# Substitutions in a minibinder against a DUF3006 protein

The binder covered two kinds of surface on its target, a DUF3006 domain-containing protein from Eubacteriales. One was a set of strands and loops rich in charged side chains. The other was a helical stretch near the C-terminus, where arginines and lysines lay among hydrophobic residues.

Target sequence: MKYIIDRFEDGNAVCEKEDRTTILVERALLPPQAGEGDVLIYEDGRYLLDSAATLERRKRMEEKRKKLFG

Starting binder, 94 residues: MSLPEQLAKDLREMVSKMKNILEVSIKVRDGKVRFYGRRYDEKEGESLMINLRIREKDGKLYLESFNASDEDTEFMDKLVESLREIFKKLGVEQ

Backbone model:
């Protein structure tokens, strides 16, 4: 199951599920390098960073970010 | 009023015109502005979020980070346009 980190708040990550609902995940349960906007996979009781999906999403965010200045 | 405070004021005014806000947080601290918003409308079938971090440096504002929902909806387009107008007004730089 995939999640997107929307933001960090008070030691928790607010994560968006595929169905657009949100959950709180303690930061200690996430990969230490995980950041806002990163894509996670939940497998076998662990949250793992999906590096490929994260990179592709960052590219889409950069395109959207450019519209703020163009 | 400082540039970060003016930005936060403009962002709050922008949000005040919106409907169906699920969550909004606009915080100003130490020359930094953090804006997080989430909106849902069951009739539209969309849950959309935006997360911005902006900081002041040497009397200017800079967009430090940007994260938003992937969906390209009419609402998201209007939100981006409104933000662009605010950024232009206050001189926010990339």
């Amino acid at each position: 199951m995939k999640y997107i980190i929307d933001r960090f708040e008070d030691g928790n990550a607010v994560c968006e599920k595929e169905d657009r609902t949100t959950i709180l995940v303690e930061r200690a349960l996430l990969p230490p390098q995980a950041g806002e906007g990163d894509v996670l996979i939940y497998e076998d009781g662990r949250y793992l960073l999906d590096s490929a999906a994260t990179l592709e999403r960052r590219k889409r965010m950069e395109e959207k970010r450019k519209k703020l200045f163009g | 009023m400082s540039l970060p405070e003016q930005l936060a004021k403009d962002l709050r005014e922008m949000v005040s015109k919106m409907k169906n806000i699920l969550e909004v947080s606009i915080k100003v601290r130490d020359g930094k502005v953090r804006f997080y918003g989430r909106r849902y409308d069951e009739k539209e079938g969309e849950s959309l979020m935006i997360n911005l971090r902006i900081r002041e440096k040497d009397g200017k504002l800079y967009l430090e980070s940007f994260n938003a929902s992937d969906e390209d909806t009419e609402f998201m387009d209007k939100l981006v346009e409104s933000l662009r107008e605010i950024f232009k007004k206050l001189g926010v730089e990339q």

The binder's sheet initially faced target D6, R7, E9, E16, R20 and E36. Its fourth strand, the following loop and its second helix met the target from R57 to F69.

All structures and outcomes here came from computation, and none was measured in an experiment. Each variant was compared with the parent sequence, meaning the best-ranked design at that point.

## D70S/D72E

Both aspartates sat in a binder loop. D70 formed salt bridges with target R57 and R60 and a backbone hydrogen bond to K64, while D72 paired with K64. The variant ranked worse and was dropped. S70 only grazed R57, and E72 hardly reached R60 or K64. Losing the loop's ion pairs together probably hurt, though neither substitution was tested alone.

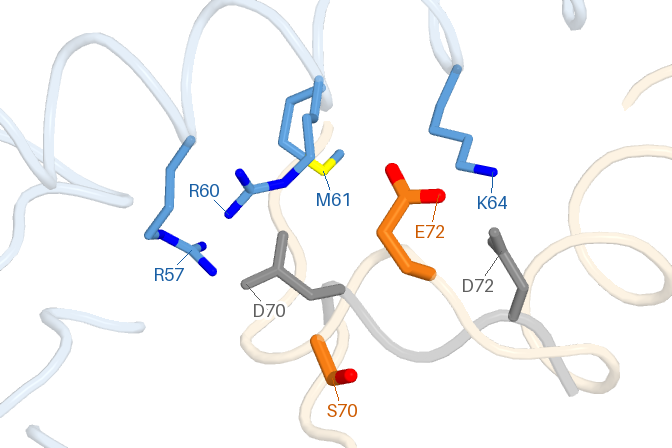
D70S/D72E near target R57, R60, M61 and K64, with old side chains gray, new ones orange and target residues blue. Throughout, dashed lines are the polar contacts of just the one model drawn; the text follows the consensus of the predictions, so the two can differ.

## R34Y/R53S

These arginines, on the binder's second and third strands, each formed a salt bridge with target E36. Replacing them left the ranking about the same, so the parent sequence stayed. Neither Y34 nor S53 held a lasting contact, suggesting that the pairing with E36 contributed little.

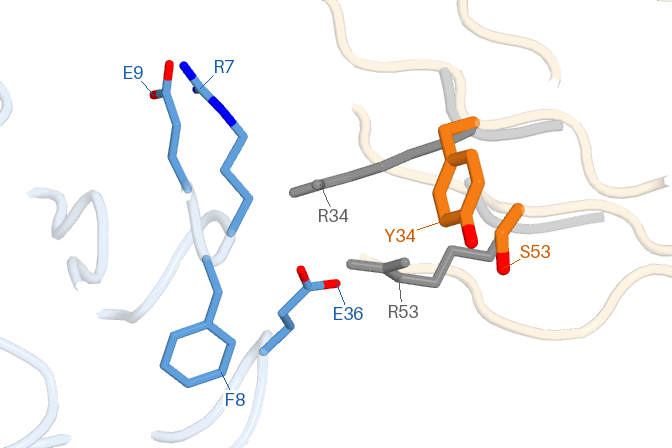
R34Y/R53S with target R7, F8, E9 and E36.

## S47P/M49L

On the binder's third strand, S47 hydrogen-bonded to the backbone of target R20, and M49 lay against D6. The variant ranked level with the parent sequence and was not kept. P47 rested on R20, and L49 lost touch with D6. Binder L48 met D6 instead, which may have compensated.

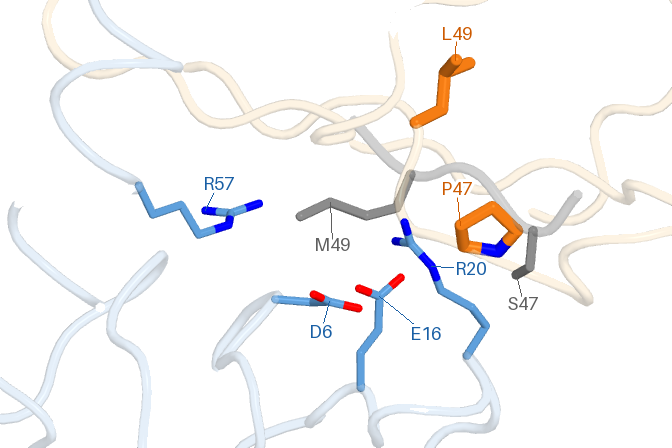
S47P/M49L with target D6, E16, R20 and R57.

## R34Q/R38K

Both positions lay on the binder's second strand, where R34 paired with target E36 and R38 with D6 and E16. The ranking hardly moved, and the parent sequence remained. Q34 made no stable contact, while K38 traded its salt bridges for a hydrogen bond to target T22. Lysine preserved the positive charge near the acidic patch, perhaps enough to make the swap tolerable.

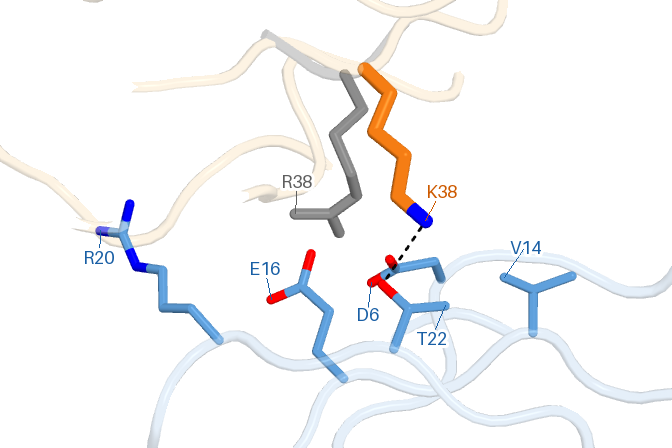
R38K with target D6, V14, E16, R20 and T22.

## S47Q/V92M

Binder S47 hydrogen-bonded to the backbone of target R20, and V92, in the binder's tail, just brushed F69. This pair ranked neither better nor worse and was set aside. Q47 only skimmed E16 and R20, and M92 remained marginal at F69. The serine's hydrogen bond again appeared dispensable.

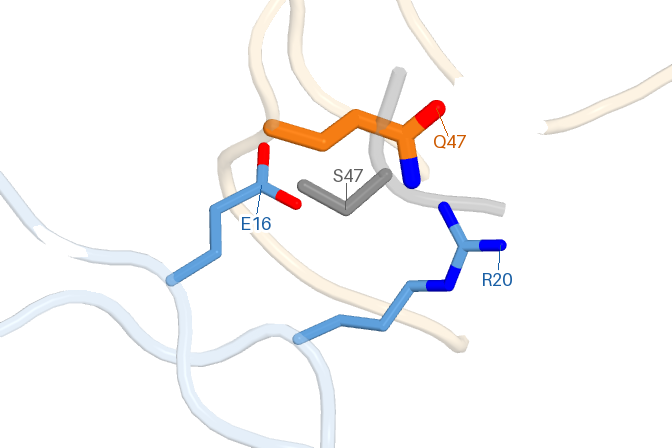
S47Q beside target E16 and R20.

## L48Q/V80I

L48, on the binder's third strand, had no consistent partner, while V80 on its second helix leaned against target K67. The variant ranked better and became the parent sequence. Q48 also lacked a partner, but I80 reached both K64 and K67. A lysine's hydrocarbon stem can act as a hydrophobic surface, so isoleucine's extra reach was a plausible reason, although L48Q may have contributed.

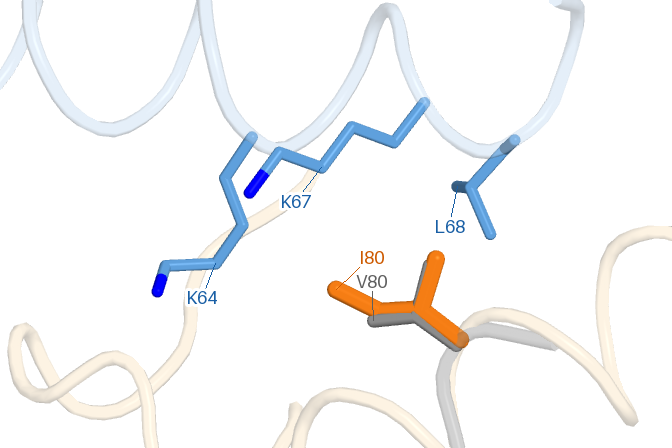
V80I with target K64, K67 and L68.

## R34K/I80K

In the new parent sequence, binder R34 hydrogen-bonded to the backbone of target F8, and I80 lay across K64 and K67. With lysine at both positions, the design ranked much the same and was not adopted. K34 lost its contact. K80 brought a like charge near target K64 but also lay against L68, so its long stem may have offset the repulsion.

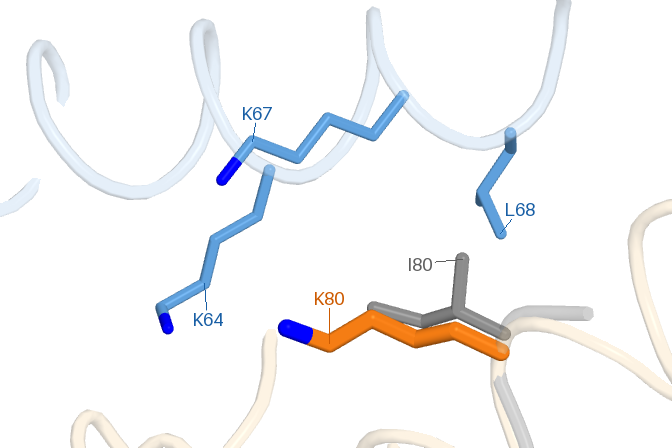
I80K with target K64, K67 and L68.

## I80L/R84E

On the binder's second helix, I80 covered target K64 and K67, while R84 touched L68 and G70 and hydrogen-bonded to the G70 backbone. The ranking was essentially unchanged, as was the parent sequence. L80 spanned K64, K67 and L68, and E84 retained both the L68 contact and the hydrogen bond. Reach seemed to matter more than charge at position 84.

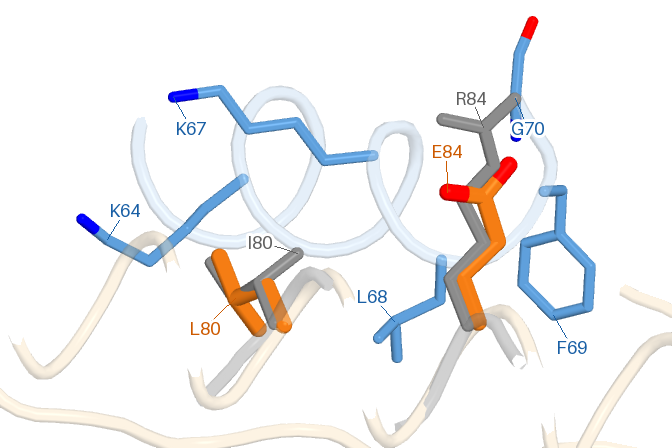
I80L/R84E with target K64, K67, L68, F69 and G70.

## R38H/E93Y

Binder R38 bridged target D6 and E16, whereas E93 in the tail scarcely met F69. The substitutions ranked worse and were discarded. H38 held no target contact, and Y93 stayed peripheral. Binder E46 also lost its salt bridge with target R20. A shorter, mostly neutral histidine probably suited the acidic patch poorly.

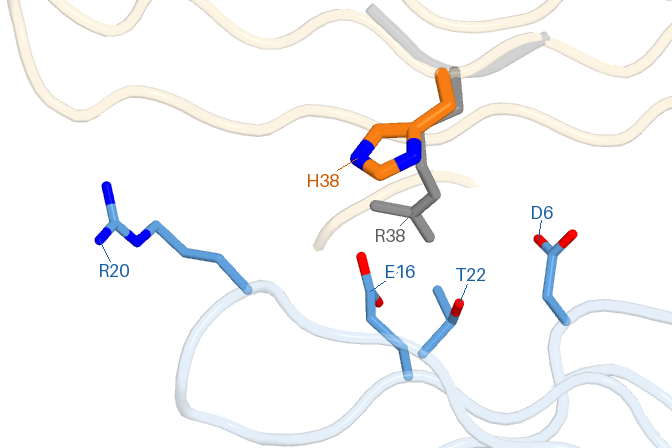
R38H with target D6, E16, R20 and T22.

## R38N/A68V

Alongside R38 and its bridges to target D6 and E16, this variant changed A68 on the binder's fourth strand, whose backbone hydrogen-bonded to target R57. It ranked worse, leaving the parent sequence in place. V68 kept that bond and touched M61, but N38 engaged nothing and binder F66 lost contact with M61. A short, neutral residue at 38 was again a likely cause, though valine may have crowded its neighbors.

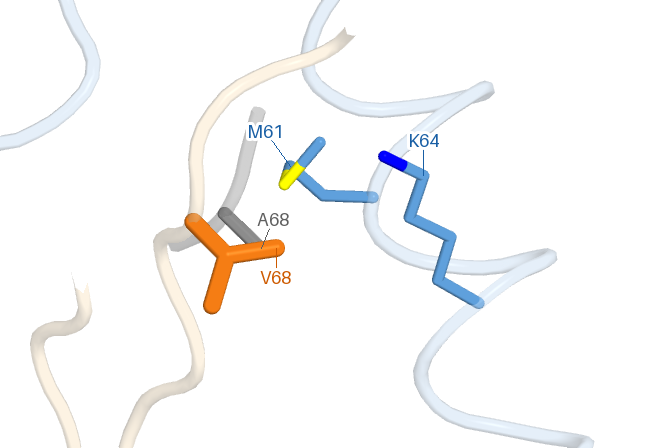
A68V near target M61 and K64.

## M49F/D70E

Binder M49 rested against target D6, and D70 paired with R57 and R60 while its backbone bonded to K64. This combination ranked better and was carried forward. E70 preserved the salt bridges and reached target M61, while F49 had no persistent contact. Elsewhere, binder Q48 gained a hydrogen bond to the D6 backbone, but R38 lost its salt bridges and moved near target R7. Glutamate's length may have helped, yet these mixed changes did not clearly explain the gain.

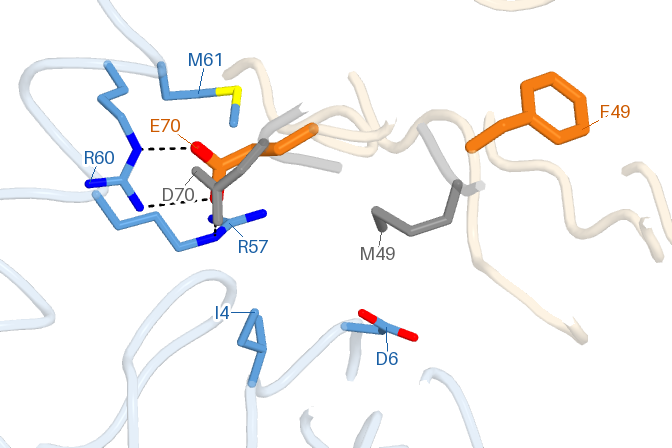
M49F/D70E with target I4, D6, R57, R60 and M61.

## S47Y/R53K

On the binder's third strand, S47 now only grazed target E16 and R20, and R53 paired with E36. The result ranked worse and was rejected. Y47 lay against R20 and K53 kept the E36 bridge, although binder R34 lost its own. Since earlier substitutions at both positions had been tolerated, tyrosine's bulk may have shifted the fit, but the contacts gave no clear cause.

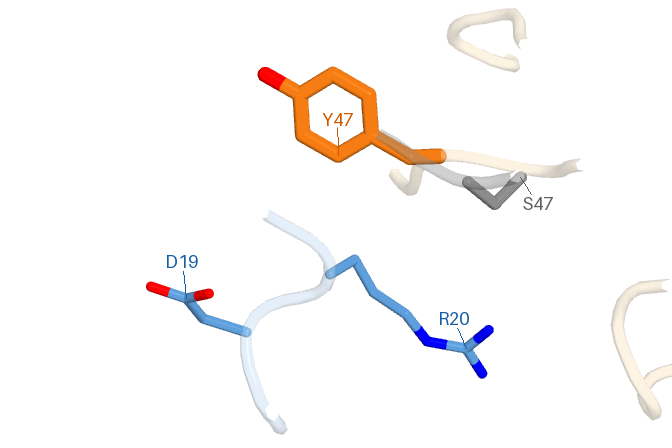
S47Y near target D19 and R20, with the old binder superimposed on the new pose.

## E44P/I80V

E44, in a binder loop, formed a salt bridge with target R20, and I80 sat against K64 and L68. The variant ranked worse, so the parent sequence stood. P44 made no lasting contact, and V80 reached only K67. This fitted a preference for something longer than valine at 80, though the lost bridge or proline's rigidity could also have been responsible.

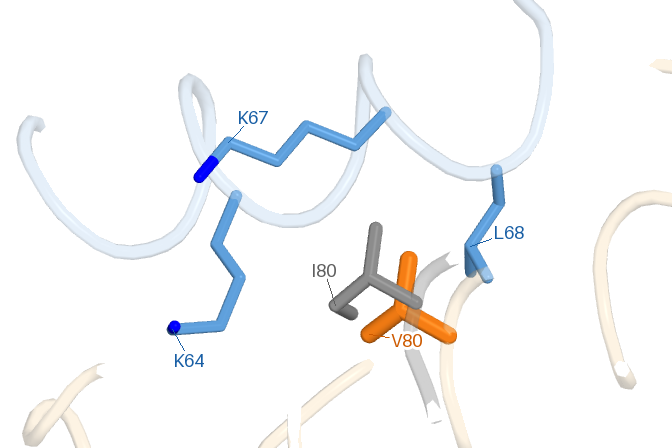
I80V with target K64, K67 and L68.

## R38W/L63W

Binder R38 sat near the like charge of target R7. L63, on the fourth strand, lay against target R65 and F69 and made a backbone hydrogen bond to R65. The double tryptophan ranked far worse and went no further. W38 touched T22, and W63 still met R65 and F69 but lost the hydrogen bond. Binder Q48 also lost its bonds to D6 and E16. The bulky rings may have disturbed both parts of the interface, but their effects could not be separated.

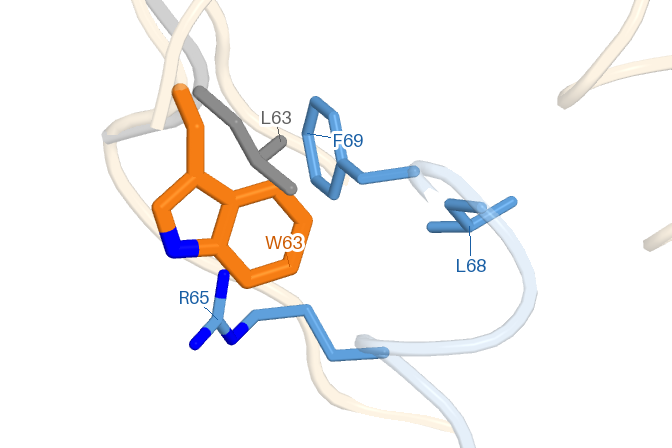
L63W with target R65, L68 and F69.

## E70G/L83I

Binder E70 paired with target R57 and R60 and touched M61, while L83 on the second helix contacted L68. This variant ranked better and replaced the parent sequence. I83 stayed on L68, and G70 merely brushed R20. Binder Y36 and R38 re-engaged target D6, and the neighboring E71 paired with R60. Glycine's flexibility may have let the loop settle differently while still presenting an acid, though L83I could share the credit.

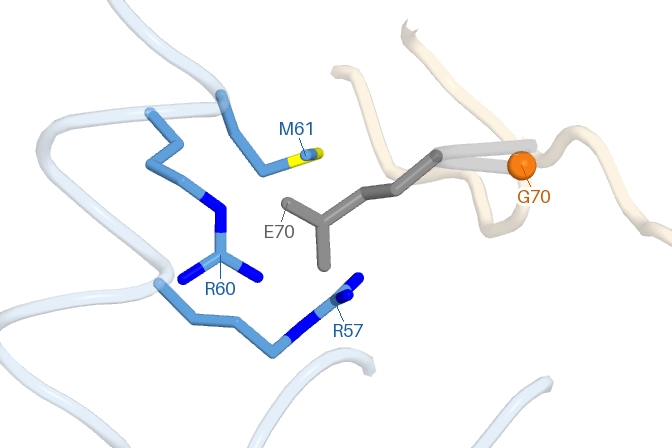
E70G with target R57, R60 and M61.

## E46L/S69A

E46, on the binder's third strand, lay along target R20 and formed a salt bridge with it. S69, on the fourth, hydrogen-bonded to target E16. Changing both ranked far worse, and the variant was abandoned. L46 and A69 made only glancing contacts, and binder R38 lost its bridges to D6 and E16. The nonpolar replacements probably unraveled a connected polar network.

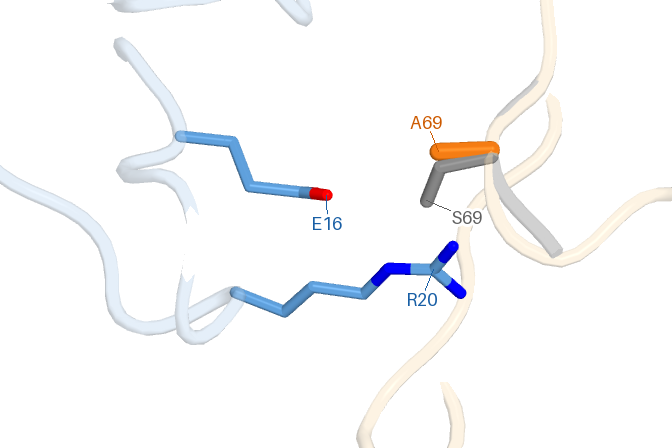
S69A beside target E16 and R20.

## What this target wants from a binder

The best design overall carried L48Q/M49F/D70G/V80I/L83I. It ranked far better than the start and had a confidently predicted interface, though whether it really binds is unknown.

Final sequence: MSLPEQLAKDLREMVSKMKNILEVSIKVRDGKVRFYGRRYDEKEGESQFINLRIREKDGKLYLESFNASGEDTEFMDKLIESIREIFKKLGVEQ

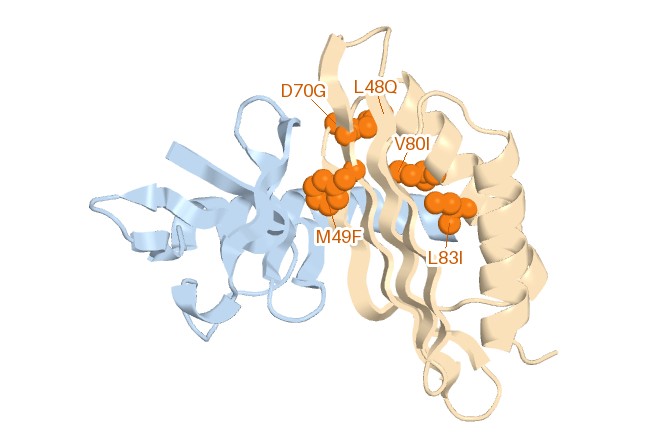
The whole final complex, with the target pale blue, the binder pale orange and side chains that differ from the start as orange spheres.

On the target's strands, the predictions favored a polar network: binder R38 facing D6 and E16, S69 bonding to E16, and E46 pairing with R20. Binder Y36 lay against D6 and R7, and F49 finally settled over I4, D6 and E16. Position 38 seemed to want a long, positive side chain, even though its salt bridges came and went. The arginines facing target E36 were replaceable.

On the helical stretch, the predictions favored hydrophobic cover of target L68 and F69, supplied by binder L63, F66, I80, I83 and F87. Position 80 did best with more reach than valine. Binder E71, D72 and D77 provided acids for target R60 and K64, while position 70 could be glycine.

The predictions argued against stripping the loop's ion pairs together, making 46 and 69 both nonpolar, placing a neutral residue at 38, or pairing tryptophans at 38 and 63. Because every substitution was tested with a partner, these preferences remain inferences.